# Side-chain swaps in a nanobody against a Caulobacter LprI-like protein

The target is a lysozyme inhibitor LprI-like N-terminal domain-containing protein from an unclassified Caulobacter.

Target sequence: MEQVQCFAGSRVAEDARLNRVYKALMARLKPAQRLALRDEQRAWIKDRDAACLPYYDETQYGQQGKVDGEECIIDRTILRANALARIGRR

Starting nanobody, numbered sequentially along the chain: EVQLVESGGGLVQAGGSLGLSCSASGLDVSDSINGWYRQAPGKQREFVARISVIGNTKYADTVKGRFTISRDNAKNTVYLQMNSLKPEDTAVYYCSSITWDFTTYWGQGTLVTVSS

Predicted starting complex, target first:
């Protein structure tokens, strides 16, 4: 079973959802709020990538680390999109 | 305030089974990454099991095939079913939840003792 390929499709789908929710929220914000959200989102992406990066170092010892890294990215991306969606409904 | 409360620990004979629960308040388990860790006397805390936001599970090699993590979103509870228990499984078991802002919350732990 190729779990890495299953996650690749999910990563693309969840990145797309995050982008949709982010753009929808940006469209509702005033200019100062848009700048703040942009900066927060850029920082969040860096923090996500840094948090998940250690899993990929484990790929030196097998496929397990790569799978864990992709799952880490997908999970955090889902959580962020959910958080932004809650803001947008208010 | 976020609170995670483990329950279900106790004394069990080798070969037996035990189910642990982690009841959450102040966060939704459906909106977090949930896991179980354990710490045996004199050892570092080690990973046992994790359930992703979308429900994918992962296990440490030492428990694979014997332990099952699950989540009941309606009850806001995460479970660890432990079968075919060995003395080496003796430890304090902690549940964890990781939220969108990278905060990790821990329970206080529940002791599992497996006698031979």
């Amino acid at each position: 079973m190729e779990q890495v390929q299953c996650f690749a499709g999910s990563r693309v789908a969840e990145d797309a959802r995050l982008n949709r929710v982010y753009k929808a929220l940006m469209a509702r914000l005033k200019p100062a709020q848009r700048l703040a959200l942009r900066d927060e989102q850029r920082a969040w992406i860096k923090d996500r990538d840094a948090a998940c990066l250690p899993y990929y170092d484990e790929t030196q010892y097998g496929q397990q680390g790569k799978v864990d890294g992709e799952e880490c990215i997908i999970d955090r991306t889902i959580l962020r999109a959910n958080a932004l969606a809650r803001i947008g409904r208010r | 305030e976020v609170q995670l409360v483990e329950s279900g620990g106790g004394l069990v004979q080798a070969g037996g089974s035990l189910g642990l629960s982690c009841s959450a308040s102040g966060l939704d388990v459906s909106d977090s990454i949930n896991g179980w860790y354990r710490q045996a006397p004199g050892k570092q805390r080690e990973f046992v099991a994790r359930i992703s936001v979308i429900g994918n599970t992962k296990y440490a090699d030492t428990v694979k095939g014997r332990f099952t993590i699950s989540r009941d979103n309606a009850k806001n509870t995460v479970y660890l079913q432990m079968n075919s228990l060995k003395p080496e499984d003796t430890a304090v078991y902690y549940c964890s939840s990781i939220t969108w802002d990278f905060t990790t919350y821990w329970g206080q732990g529940t002791l599992v003792t497996v006698s031979s």

All structures and outcomes here are computed rather than measured, with each swap judged by its effect on a predicted interface.

1. The first candidate carries Asp31→Gln/Ser52→Val/Asn56→Arg. In CDR1, Asp31 hydrogen-bonds to target Asn82 and forms a salt bridge with target Arg86; in CDR2, Ser52 and Asn56 only graze target Asp75 and Glu71, respectively. The combination is predicted to be beneficial and becomes the baseline. Gln31 hydrogen-bonds to both Asn82 and Arg86, Val52 packs against Asp75, and Arg56 forms salt bridges with Glu71 and Asp75. The binder's Lys58 also replaces its Arg50 as a partner of Glu71. Fuller contact with this acidic patch probably helps, though no single swap can be credited.

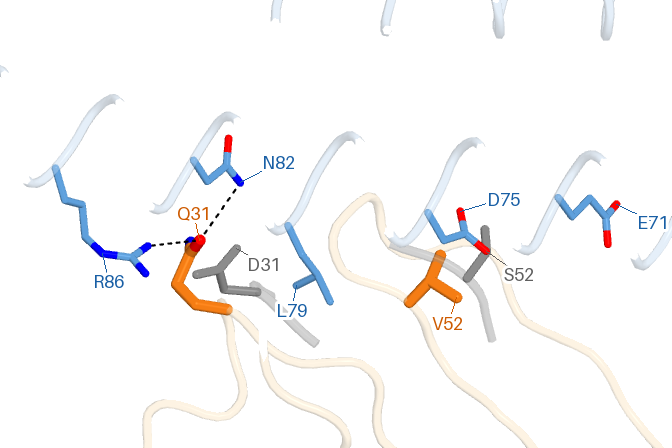
Asp31→Gln and Ser52→Val near target Glu71, Asp75, Asn82 and Arg86, with old side chains gray, new ones orange and target residues blue. The close-ups each come from a single predicted structure, whose polar contacts are dashed; the text follows the consensus of the predictions, so the two can differ.

2. Gln31→Asp/Val52→Ser/Arg56→Ser alters the same positions, which contact target Asn82 and Arg86, Asp75, and the Glu71–Asp75 pair, respectively. This candidate ranks lower. Asp31 regains its salt bridge, but the serines scarcely reach the target, suggesting that the restored charge pair cannot offset the lost CDR2 contacts.

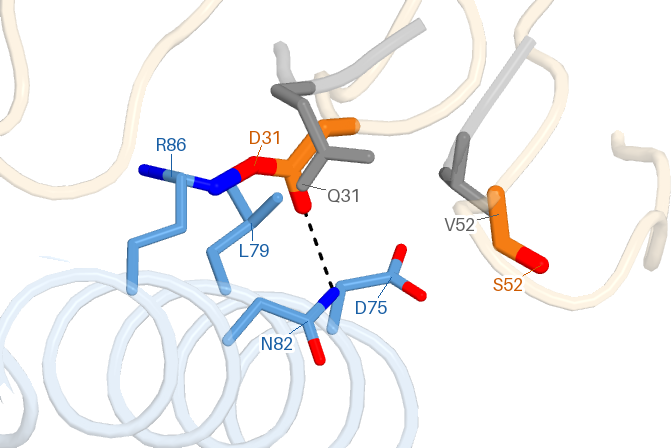
Gln31→Asp and Val52→Ser near target Asp75, Asn82 and Arg86.

3. In Ser32→Trp/Ile33→Leu/Arg56→Lys, the outgoing serine brushes target Leu79, the isoleucine packs on target Asp75 and Leu79, and the arginine bridges the two acids. The result is a far poorer predicted binder, with no reliable pose from which to read contacts. Lysine keeps the charge, so added bulk or altered shape in CDR1 is a plausible cause.

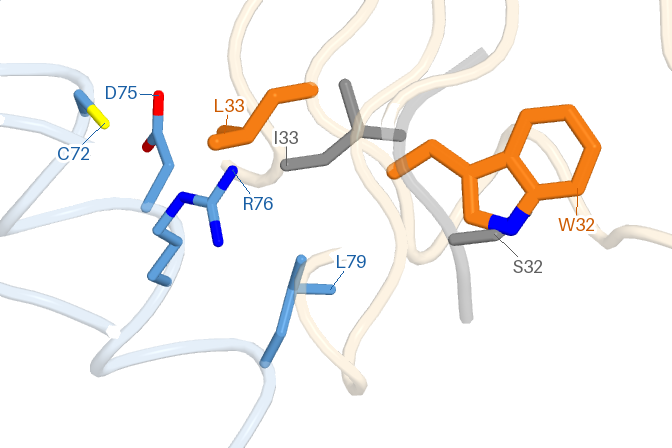
Ile33→Leu and Ser32→Trp near target Asp75, Arg76 and Leu79.

4. Thr99→Lys changes one CDR3 residue that lies in marginal contact with target Leu79. It ranks higher and is carried into the baseline. Lys99 touches Leu79 just as lightly, so the contacts do not explain the gain.

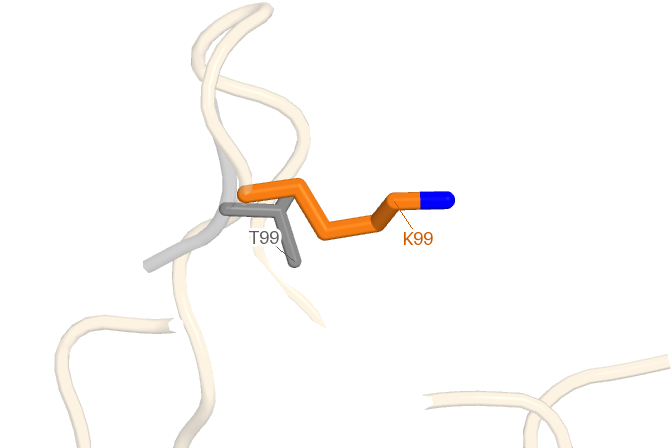
Thr99→Lys, with no target residue close enough to be drawn.

5. Gln31→Leu/Ile33→Leu/Arg56→Gly replaces the residues facing target Asn82 and Arg86, Asp75 and Leu79, and the acidic pair. It is predicted to be strongly deleterious, and the complex is left uncertain. Leu31 has no side-chain hydrogen-bonding group and Gly56 no charge, so polar anchors are probably lost in two loops at once.

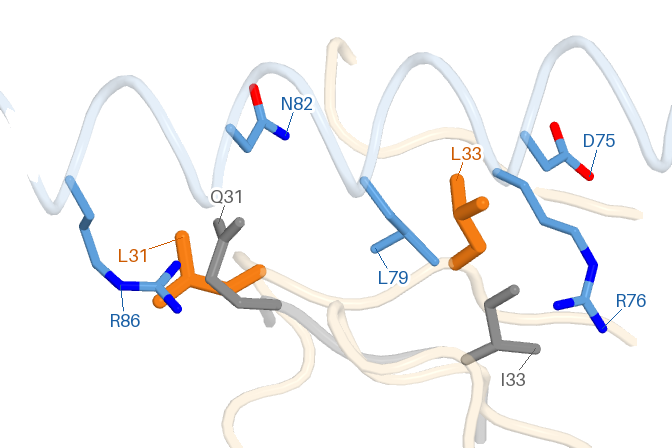
Ile33→Leu and Gln31→Leu near target Asp75, Leu79, Asn82 and Arg86.

6. The next candidate is Ile33→Thr/Ile54→Val/Trp100→Phe. Ile33 rests on target Asp75 and Leu79, and Ile54 grazes target Ile78. Trp100, in CDR3, packs against target Trp44, Leu79, Arg80 and Ala83, and makes a backbone hydrogen bond to Trp44. The candidate ranks far lower and lacks a dependable pose. Phenylalanine's smaller ring may underfill that broad site, although the other swaps could contribute.

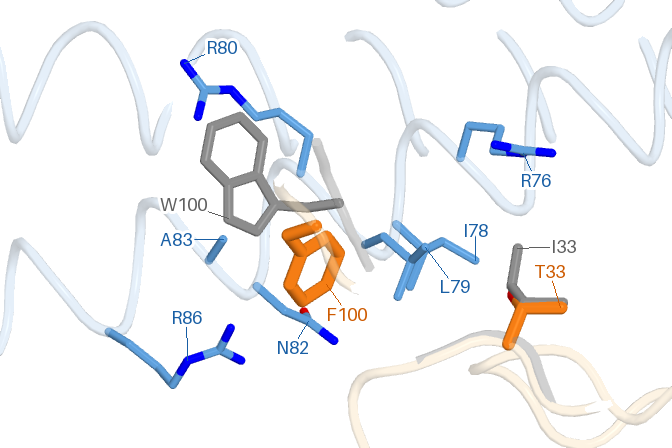
Trp100→Phe and Ile33→Thr, overlaid on the baseline pose, near target Arg76, Leu79, Arg80 and Ala83.

7. Ser32→Ala/Lys99→Ala/Trp100→Met changes two residues at the edge of target Leu79, along with the tryptophan lying between target Trp44 and Ala83. Predicted binding is much poorer, with no trustworthy placement. Flexible methionine is probably a weak substitute for a flat indole, and the earlier benefit of Lys99 is given up too.

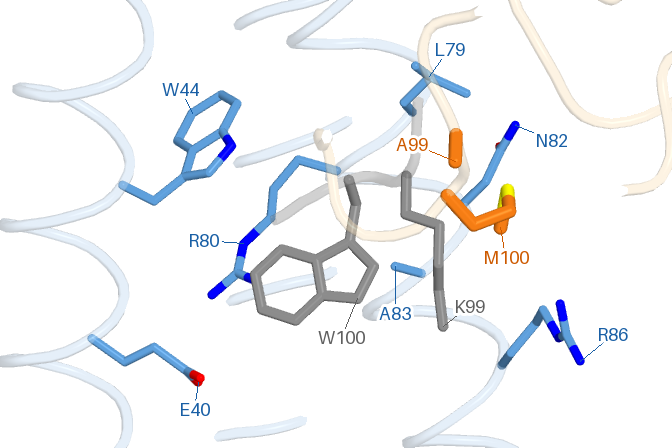
Trp100→Met and Lys99→Ala near target Trp44, Leu79, Arg80 and Ala83.

8. With Ser32→Pro/Ile54→Leu/Phe102→Tyr, light contacts to target Leu79 and Ile78 are altered together with a CDR3 ring that packs on target Trp44, Asp47, Arg48 and Arg76. The set is predicted to be highly deleterious and yields no convincing complex. Proline may distort CDR1, or the tyrosine hydroxyl may find no room.

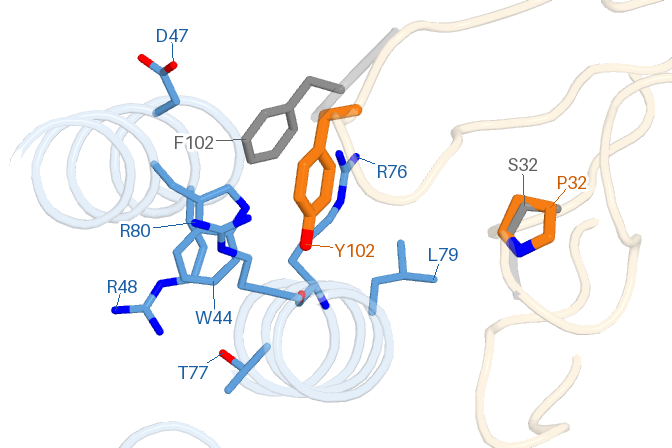
Phe102→Tyr and Ser32→Pro, overlaid on the baseline pose, near target Trp44, Asp47, Arg48 and Leu79.

9. Ser32→Ala/Ile33→Thr/Val52→Ile centers on target Asp75 and Leu79: Ser32 skims the leucine, Val52 packs on the aspartate, and Ile33 meets both. This is a far better predicted binder and the new baseline. Thr33 hydrogen-bonds to target Asp75 and Arg76, while Ala32 and Ile52 keep their predecessors' contacts. The binder's Val53 gains packing and a backbone hydrogen bond with Asp75. Its Arg56 leaves Asp75 and packs on target Phe7 while keeping the Glu71 salt bridge, which Lys58 loses.

Threonine is branched like isoleucine but offers a hydroxyl, which plausibly suits these charged neighbors, though its effect is not isolated. Since Thr33 and Ala32 also appear in candidates 6 and 7, those losses point more toward the accompanying swaps, particularly at Trp100.

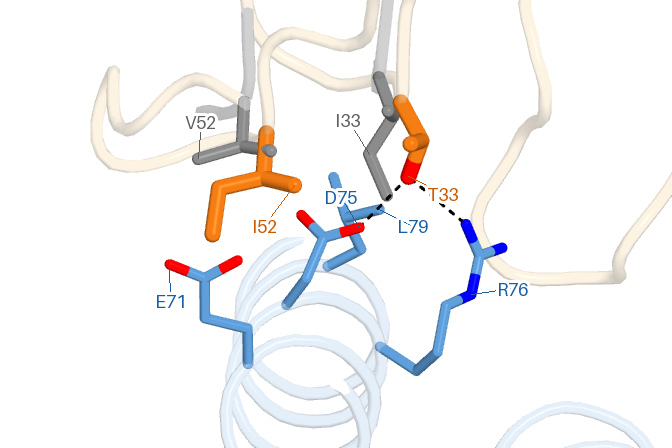
Ile33→Thr and Val52→Ile near target Glu71, Asp75, Arg76 and Leu79.

10. The swaps here are Arg50→Leu/Arg56→Leu/Trp100→Gln. Arg50 barely reaches target Tyr55, and Arg56 contacts target Phe7 and Glu71. Trp100 now also packs on target Glu40 and has a further backbone hydrogen bond, to target Arg76. The candidate falls far below the baseline, its pose unresolved. Removing both a salt bridge and a large aromatic surface is the likely cost.

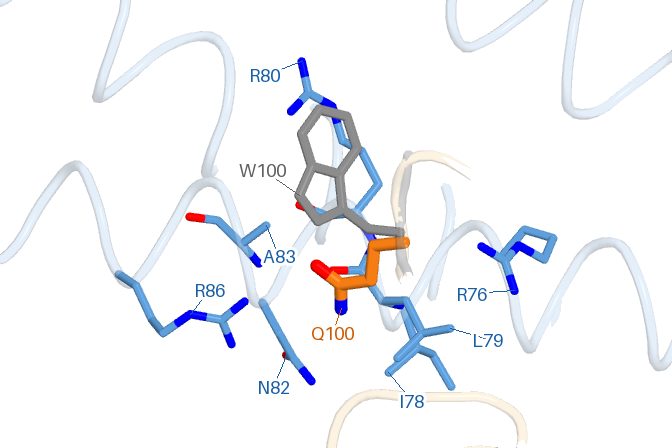
Trp100→Gln, overlaid on the baseline pose, near target Arg76, Leu79, Arg80 and Ala83.

11. Ala32→Trp/Ile52→Tyr/Asp101→Gln replaces a residue packed on target Asp75 (Ile52) and two that only skirt target Leu79 and Arg76. It ranks much lower, and no binding mode is well supported. The two large rings may crowd the target helix, and the lost charge at position 101 may also matter.

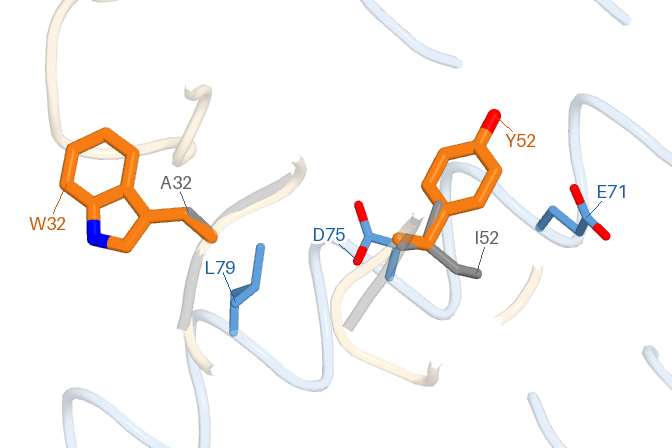
Ile52→Tyr and Ala32→Trp, overlaid on the baseline pose, near target Glu71, Asp75 and Leu79.

12. In Ala32→Val/Val53→His/Phe102→Glu, Ala32 borders target Leu79, Val53 packs on target Asp75, Ile78 and Leu79, and Phe102 now lies against target Asp47, Arg48, Ala51 and Arg76. The predicted effect is strongly deleterious, leaving no credible pose. Histidine may be too large and polar for the valine's site. Glutamate might seem suited to two arginines, but it sacrifices the ring and brings a negative charge near Asp47.

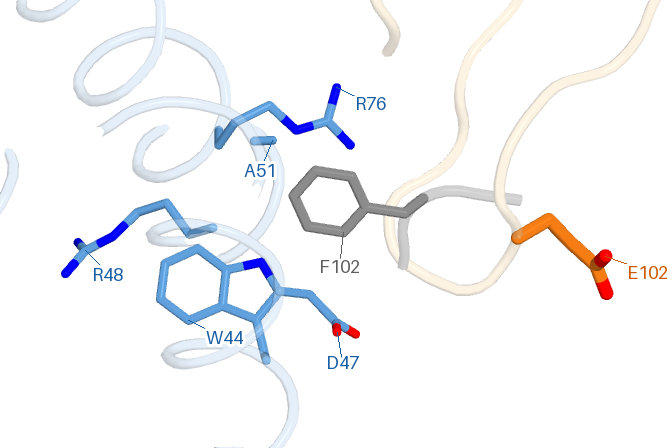
Phe102→Glu, overlaid on the baseline pose, near target Asp47, Arg48, Ala51 and Arg76.

13. Asp101→Thr acts alone on a CDR3 residue that hardly touches target Arg76. The candidate is a much poorer predicted binder and cannot be placed reliably. So slight a contact does not explain the loss; the aspartate may shape the loop or complement the nearby positive charge.

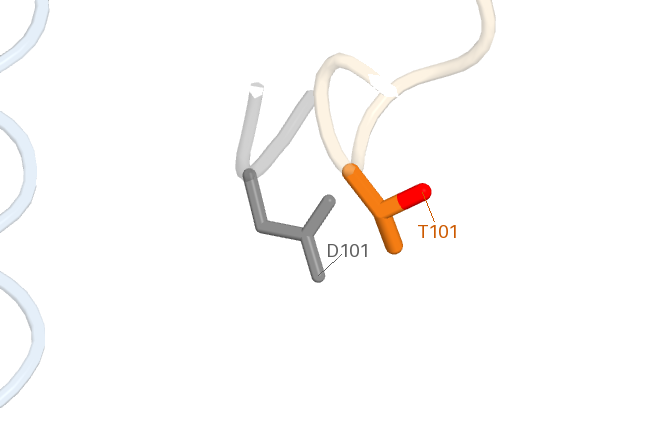
Asp101→Thr, with no target residue close enough to be drawn.

14. Val53→Pro changes the CDR2 residue that covers target Ile78 and Leu79 and hydrogen-bonds through its backbone to target Asp75. It ranks far lower, without a settled pose. Proline lacks an amide hydrogen and restricts the backbone, so it probably breaks that bond or bends the loop.

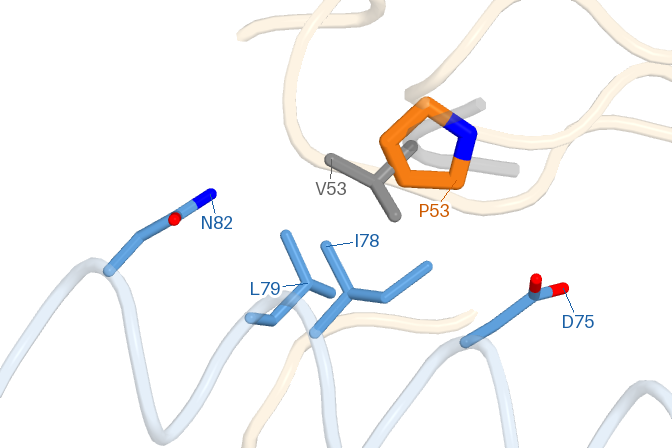
Val53→Pro near target Asp75, Ile78, Leu79 and Asn82.

15. Ala32→Ile/Ile98→Phe/Asp101→Pro involves three residues on the fringe of target Arg76 and Leu79. Together the swaps are predicted to be very deleterious, and the arrangement is uncertain. In light of candidate 13, losing Asp101 could suffice, though the added bulk may contribute.

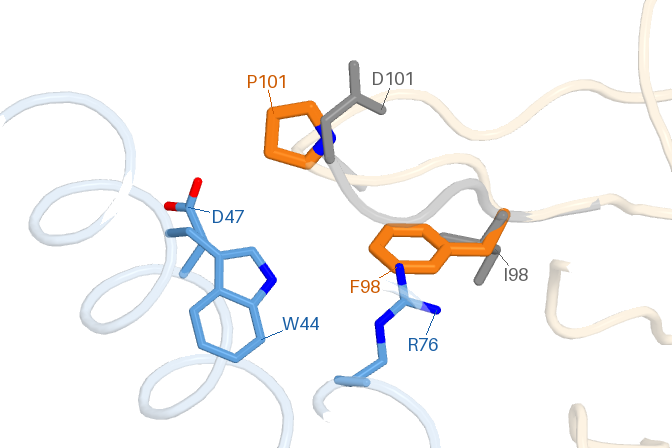
Ile98→Phe and Asp101→Pro, overlaid on the baseline pose, near target Trp44, Asp47 and Arg76.

16. Thr33→Ile/Ile52→Ser/Trp100→Leu exchanges the threonine bonded to target Asp75 and Arg76, the isoleucine packed on Asp75, and the tryptophan spanning target Trp44, Leu79 and Arg80. A far lower ranking follows, with no dependable complex. The lost hydroxyl and two smaller side chains probably weaken contacts from all three loops.

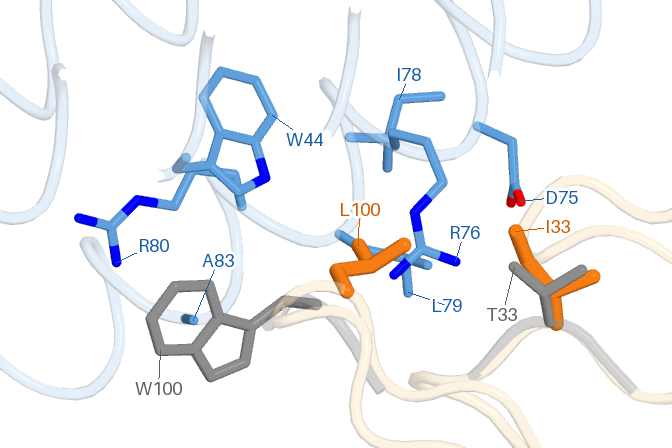
Trp100→Leu and Thr33→Ile, overlaid on the baseline pose, near target Trp44, Asp75, Arg76 and Leu79.

17. Ile52→Val/Val53→Ser/Phe102→Met affects CDR2 packing on target Asp75, Ile78 and Leu79, and the ring beside target Arg48 and Arg76. This candidate is a far poorer predicted binder, and its pose is in doubt. Val52 served in earlier baselines, so suspicion falls mainly on the polar Ser53 and nonaromatic Met102.

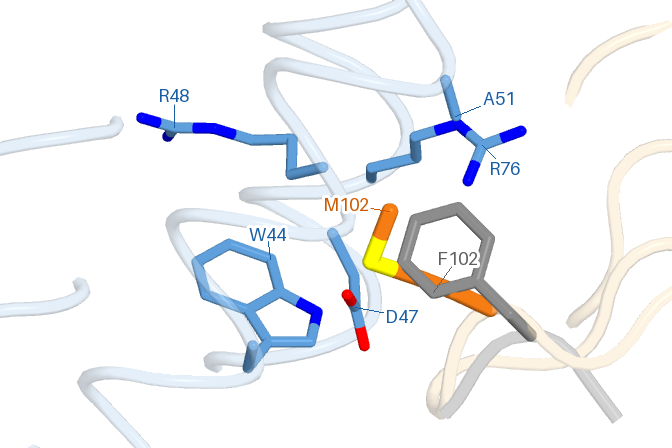
Phe102→Met near target Trp44, Asp47, Arg48, Ala51 and Arg76.

The best design is candidate 9, which ranks far above the start and has a confidently predicted interface. It carries Asp31→Gln/Ser32→Ala/Ile33→Thr/Ser52→Ile/Asn56→Arg/Thr99→Lys.

Final sequence: EVQLVESGGGLVQAGGSLGLSCSASGLDVSQATNGWYRQAPGKQREFVARIIVIGRTKYADTVKGRFTISRDNAKNTVYLQMNSLKPEDTAVYYCSSIKWDFTTYWGQGTLVTVSS

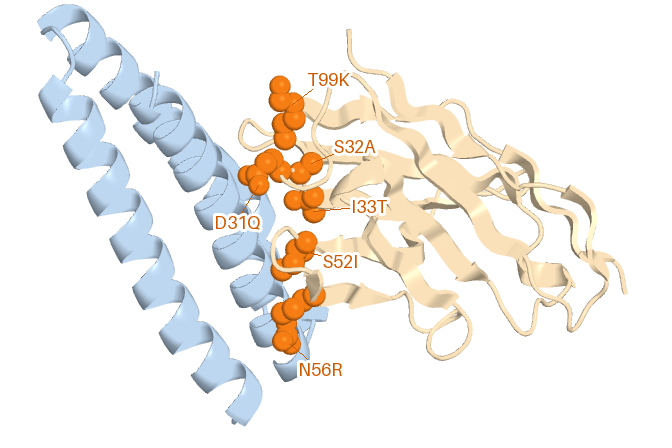
The final complex, with the target pale blue, the binder pale orange and side chains that differ from the start as orange spheres.

The predictions favor a binder that combines polar contacts and close packing along the target helix running from Glu71 to Arg86. In CDR1, this means a small hydroxyl-bearing Thr33 for target Asp75 and Arg76, and Gln31 for target Asn82 and Arg86. In CDR2, it means branched aliphatic residues at 52 and 53, an unconstrained backbone at 53, and the cations Arg56 and Lys58 for target Glu71 and Asp68. In CDR3, the aromatic Trp100 covers the site around target Trp44 and Leu79, and Phe102 the one between target Arg48 and Arg76. Lys99, whose backbone bonds to Arg76 in the final model, and Asp101 are also favored, despite little side-chain contact.

The predictions most directly disfavor proline at binder position 53 and threonine in place of Asp101. Replacing Trp100 or Phe102, removing Arg56 and enlarging residue 32 also appear best avoided, although each is tested only alongside other swaps.